Engineer: The target is an Fe-S oxidoreductase from a Deltaproteobacteria bacterium.

Target sequence: MNFEVVHIAEYLYELLNAGRLQINKEYAQQITYHDPCYLGRHNGIYDAPREVLKKIPGLEIIEMAESREESLCCGMGGGRIWIDTQMSERFANLRVEDAVGLGVKVLVTACPYCIDALEDSRLGLNYEEVIEVQDITEILQAVI

Starting binder sequence: GRQVVPFLAEDENGNVYMLPLRIDLRASEEEARRLFEERLRELAEEQGLSPEDIQRFTEAFDQFAAENFN

Modelled complex:
Amino acid sequence: MNFEVVHIAEYLYELLNAGRLQINKEYAQQITYHDPCYLGRHNGIYDAPREVLKKIPGLEIIEMAESREESLCCGMGGGRIWIDTQMSERFANLRVEDAVGLGVKVLVTACPYCIDALEDSRLGLNYEEVIEVQDITEILQAVI
Amino acid sequence: GRQVVPFLAEDENGNVYMLPLRIDLRASEEEARRLFEERLRELAEEQGLSPEDIQRFTEAFDQFAAENFN
């Protein structure tokens, strides 16, 4: 209710550890992870989303150069940082370009609002056939 | 804009089921509900959801819809 559950990634980690949610399939893909600014910069949460992803057999995380504390803000999250639409678009484009440059198949994030900005960028840069953008819960659904 | 909404339901044994949906809040509630019902039917078949679990998901969506679509 007040401070026991702060984000879905931490809750999912708890559920997986308790066996209340079970992984039953592999996800044999190389992915990269985008740290949303409100999780990382604002709350210091970098590991829980990665720990959830690491429980998935076959999944390989390839980190972008600007990850964790160095992550670019997509501007669409519900954190305390506000930026205008043009800056948000520029940051999202840089994130998608970084992910494409790694050669991974999926760009994953743990912020439901980041999906909108990253997908708009993916489509606007014409990468529909190059990389997918998915939320951590969508990755997990595919293997539970 | 669009967001991913993770609907969750817990059964009587403490097992948790999850249904994430990409919902465009600029679209109609009817469109969002149609997507929800299709995806819930698929999940129910895949994971063998009880009628009670299906009802729990439906109640969660109804609450989400009331808060976001008026």

Analyst: All the structures and binding outcomes here are computed, and none has been measured.

Engineer: Would a binder with Q3L and E10P outcompete the starting design?

Analyst: Plausibly not; the predictions are evenly matched, so neither mutation is kept. On the binder's first strand, L3 keeps the glutamine's contact with target P112 and adds Y113, while P10 gives up a salt bridge to target R20. The changes may offset each other, or both may matter little.

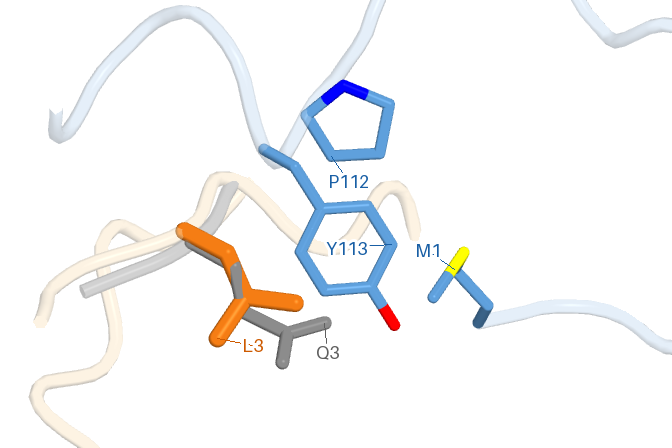
Q3L beside target P112 and Y113, with the old side chain gray, the new one orange and target residues blue. In every panel, a dashed line is a polar contact in that particular model; some don't hold up in repeat predictions, and the text doesn't count them.

Engineer: Is the R39V, Q47N mutant worse at binding?

Analyst: Yes, it is predicted to be worse. In the binder's first helix, R39 hydrogen-bonds to target Q141 and Q47 grazes target I144. Neither replacement makes a steady contact, probably because both are too short.

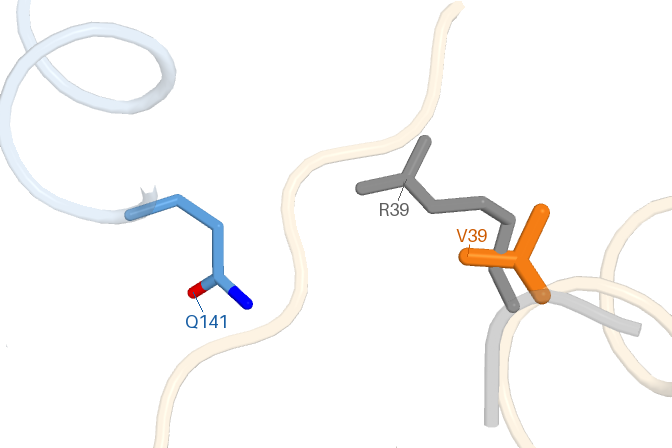
R39V with target Q141.

Engineer: With M18H and R22H, would you expect a stronger or weaker binder?

Analyst: Much weaker, with no reliable predicted pose. On the binder's second strand, M18 lies against target T137, L140 and I144. R22 forms salt bridges with target E119 and E138 and a hydrogen bond to the V133 backbone. Histidine is more polar than methionine, and shorter than arginine and mostly uncharged, so either swap could be responsible.

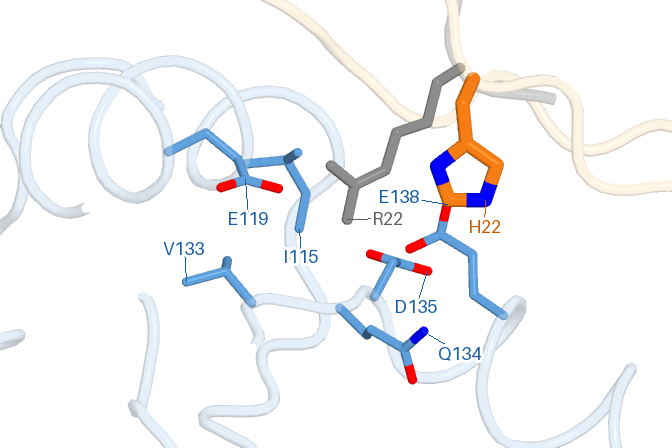
R22H, laid onto the earlier design's pose, with target E119, V133 and E138.

Engineer: Do Q3N and P6Q reduce the binder's hold on the target?

Analyst: Yes, the predicted hold falls sharply, and the binder's placement is uncertain. Q3 normally rests on target P112, and P6 on target I8 and T137. Putting a larger, polar side chain in the proline's place may spoil that fit, though the shortening at position 3 could contribute.

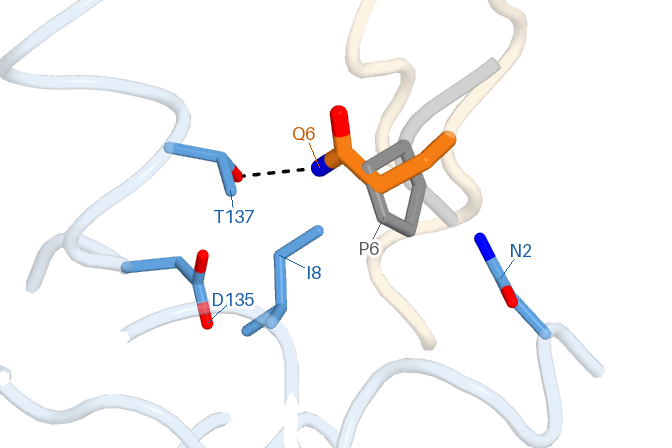
P6Q with target I8 and T137.

Engineer: Do G1K and L43Y leave affinity intact?

Analyst: Yes, predicted affinity is about the same, and the starting design stays. At the binder's tip, K1 reaches target D116, which glycine only brushes. Helix position 43 hardly meets target Q141 with either side chain. Binder M18 loses target I144, and binder R39 loses its hydrogen bond to Q141, so that bond seems dispensable here.

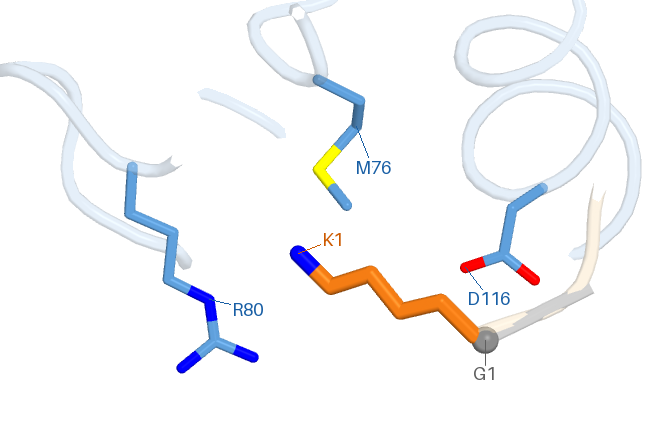
G1K with target M76, R80 and D116.

Engineer: Would the Q3E, R22A mutant outcompete the starting design?

Analyst: No, it is predicted to lose badly, without a dependable pose. Alanine cannot make R22's salt bridges or its hydrogen bond to target V133, and E3 adds negative charge beside target P112. Both shifts plausibly suit this acidic part of the target poorly.

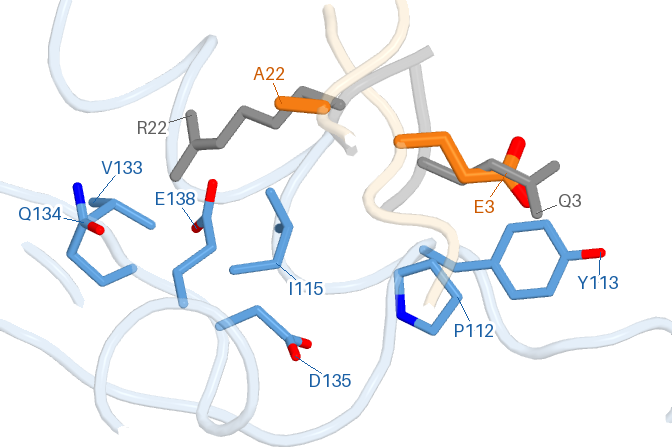
R22A and Q3E with target P112, Y113, V133 and E138.

Engineer: Is the L8F, E46R mutant worse at binding?

Analyst: No, it is predicted to be better and becomes the best design so far. On the first strand, L8 touches only target Y11, whereas F8 spans target I8, Y11 and L12. Helix position 46 loses its salt bridge to target K25, with the arginine just skimming Q141 and I144, and binder R22 packs less against target E138. The ring's wider hydrophobic coverage is the likelier benefit, but the mutations are not separated.

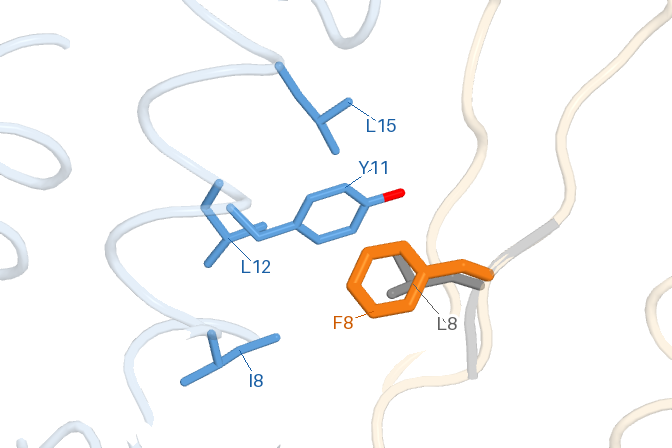
L8F with target I8, Y11, L12 and L15.

Engineer: Would adding V4A and F8I make a stronger or weaker binder?

Analyst: Much weaker than the best design so far, by prediction. On the first strand, V4 sits against target I115, D135 and E138, while alanine retains only D135. Isoleucine at binder position 8 retains only target Y11. Binder R22 regains its packing on target E138, but binder R2 loses some contact with target D116. Both smaller side chains probably leave surface poorly covered.

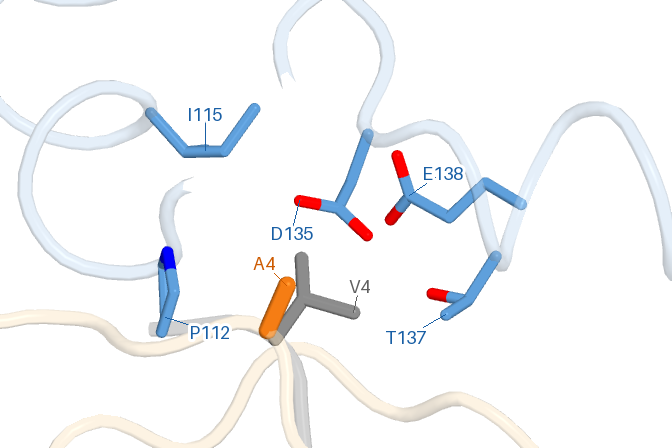
V4A with target I115, D135 and E138.

Engineer: Do E10R and L19A loosen the hold?

Analyst: Yes, the modelled hold is reduced. R10 gains a hydrogen bond to target Y11, but replaces the salt bridge to target R20 with two nearby positive charges, which probably repel. Position 19, on the second strand, has little contact with target Q141 before or after. Binder Q3 also slips off target P112.

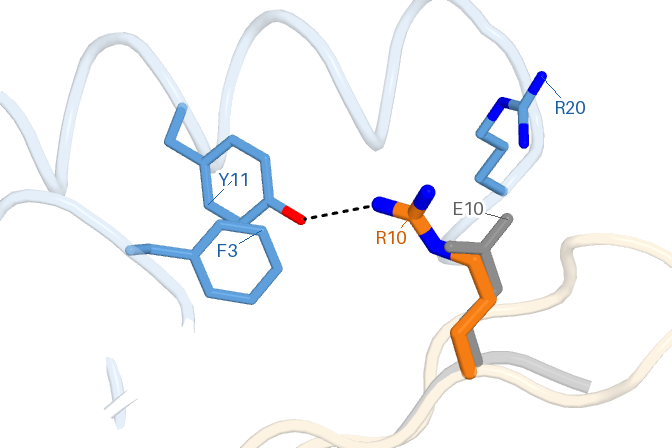
E10R with target Y11 and R20.

Engineer: Is affinity intact with P6V and P20V?

Analyst: Yes, predicted affinity is comparable, so the best design so far stands. V6 touches target I8 as well as T137. On the second strand, V20 keeps the proline's contacts with target T137, E138 and Q141, and adds a backbone hydrogen bond to Q141. Binder R2, Q3 and M18 each lose some packing, though M18 picks up Q141. Compact valine seems an adequate substitute at both sites.

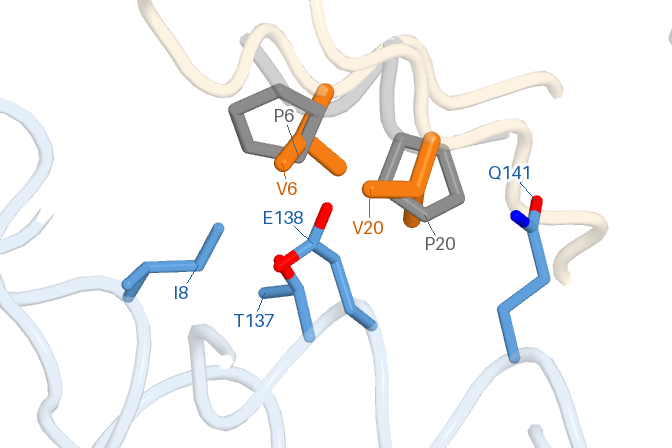
P20V and P6V with target I8, T137, E138 and Q141.

Engineer: Would the E10Y, R46W mutant outcompete the best design so far?

Analyst: No, plausibly it would lose; the prediction is worse. W46 gains packing against target K25 and I144, but Y10 has no stable contact to replace the salt bridge with target R20, and binder R2 packs less on target D116. E10P loses that bridge too, in a mutant with no net penalty, so the contacts do not fully explain this.

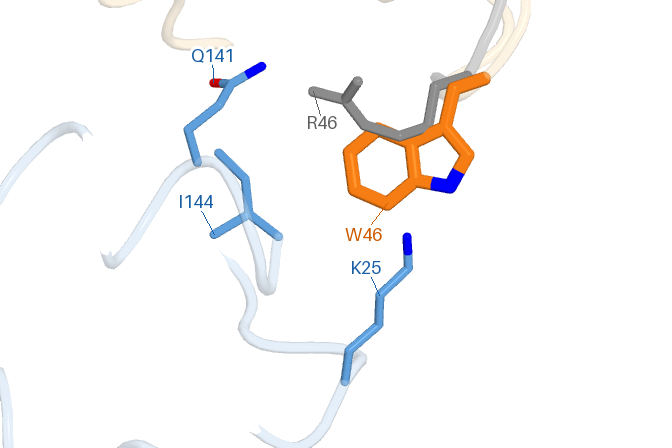
R46W with target K25, Q141 and I144.

Engineer: Is the G14S, N15M mutant worse at binding?

Analyst: No, it is predicted to be better, and it becomes the best design so far. Both positions are on the second strand. S14 preserves the glycine's backbone hydrogen bond to target R20. Where N15 only grazes R20, M15 lies against both target R20 and Q22. Methionine may suit the nonpolar stems of those side chains, although serine could also contribute.

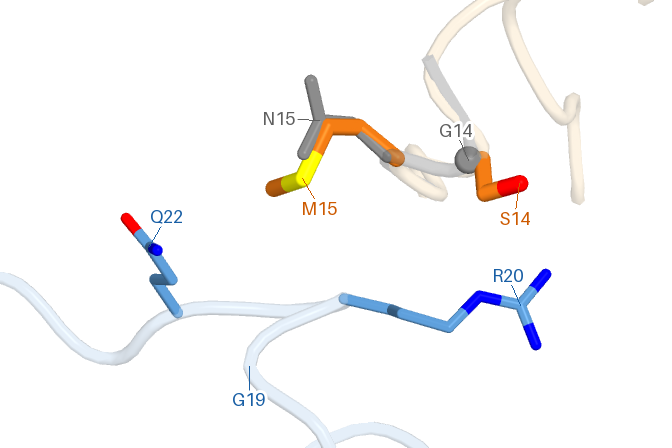
N15M and G14S with target G19, R20 and Q22.

Engineer: With Q47K and R56A added, would you call the binder stronger or weaker?

Analyst: Stronger in the prediction, so both are carried forward. Q47 scarcely reaches target I144, while K47 hydrogen-bonds to its backbone, a natural partner for a long side chain ending in an amine. Position 56, in the second helix, has no steady target contact either way. The new bond is a plausible cause, but an indirect effect of A56 remains possible.

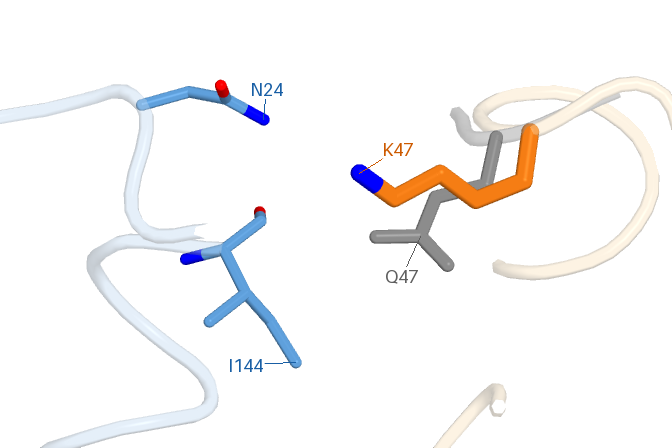
Q47K with target N24 and I144.

Engineer: Do P6L and S14T reduce the hold?

Analyst: Yes, the predicted hold is far weaker. L6 still touches target I8 and T137, and T14 keeps the backbone bond to target R20. Elsewhere, binder M18 gains target L21, but binder F8 loses target I8 and L12, and binder V16 stops packing against R20. Leucine may be too bulky and shift the strands, though the branched threonine could also disturb them.

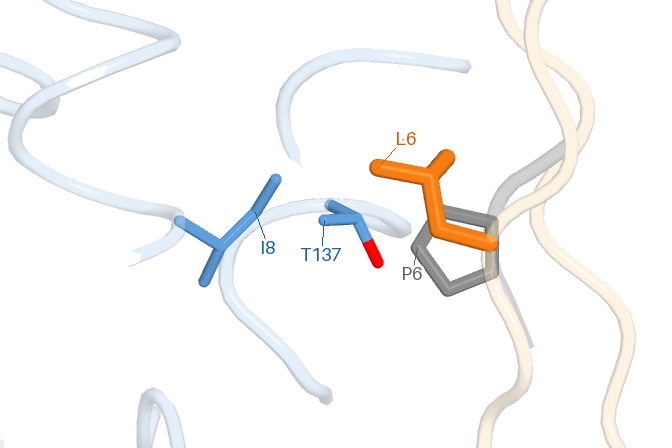
P6L with target I8 and T137.

Engineer: Do F8Q and R22P leave affinity intact?

Analyst: No, predicted affinity drops steeply, and no convincing pose emerges. Glutamine puts a polar group where F8 covers target I8, Y11 and L12. Proline cannot pair with target E119 and E138 as R22 does, and may distort the strand. Either could be enough.

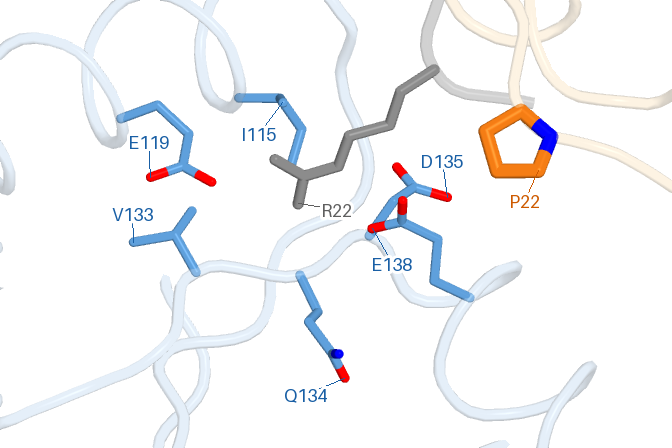
R22P, laid onto the earlier design's pose, with target E119, V133 and E138.

Engineer: Would the S14D, R22Y mutant outcompete the best design so far?

Analyst: No, it is predicted to lose. D14 keeps the backbone bond to target R20 and adds packing and a salt bridge there. Y22, however, only brushes target I115, E119 and E138, giving up both salt bridges and the bond to V133. Those losses probably outweigh the gain.

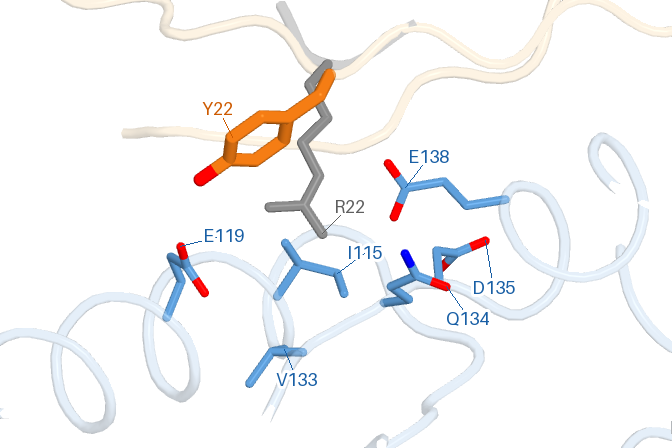
R22Y with target I115, E119, V133 and E138.

Engineer: Which design is best overall?

Analyst: The one carrying L8F, G14S, N15M, E46R, Q47K and R56A. It has a confidently modelled interface and is predicted to bind far better than the starting design.

Final binder sequence: GRQVVPFFAEDENSMVYMLPLRIDLRASEEEARRLFEERLRELAERKGLSPEDIQAFTEAFDQFAAENFN

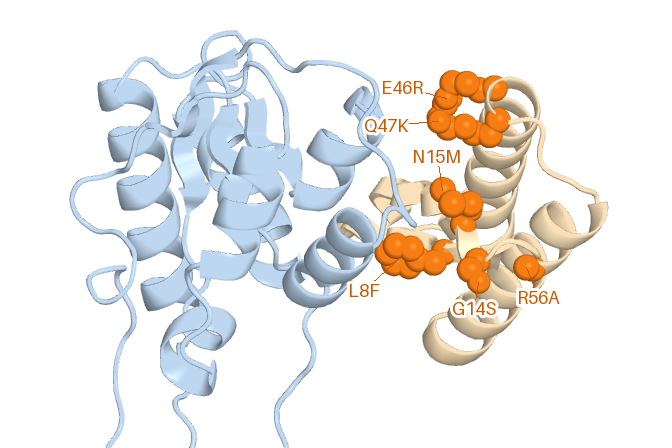
The whole final complex, with the target pale blue, the binder pale orange and side chains that differ from the start as orange spheres.

Engineer: What does this target want from a binder?

Analyst: The mutations all come in pairs, so individual preferences are inferences. The predictions favor an interface carried mainly by two strands. Binder position 22 suits arginine, facing target E119, E138 and the V133 backbone; every mutant replacing it fares worse. Position 8 suits an aromatic ring across target I8, Y11 and L12.

Between them, the favored designs keep binder V4 against target I115 and M18 against target L140 and I144. Binder positions 6 and 20, around target T137, take compact proline or valine. Target R20 is met by backbone hydrogen bonds from binder S14 and V16, packing from M15 and a seemingly less essential salt bridge from E10. From the helix, binder K47 reaches the target's I144 backbone.

The predictions argue against losing the long, positive side chain at binder position 22, shrinking 4 or 8, placing polar groups at 6, 8 or 18, adding bulk at 6, and setting a positive charge at 10 beside target R20.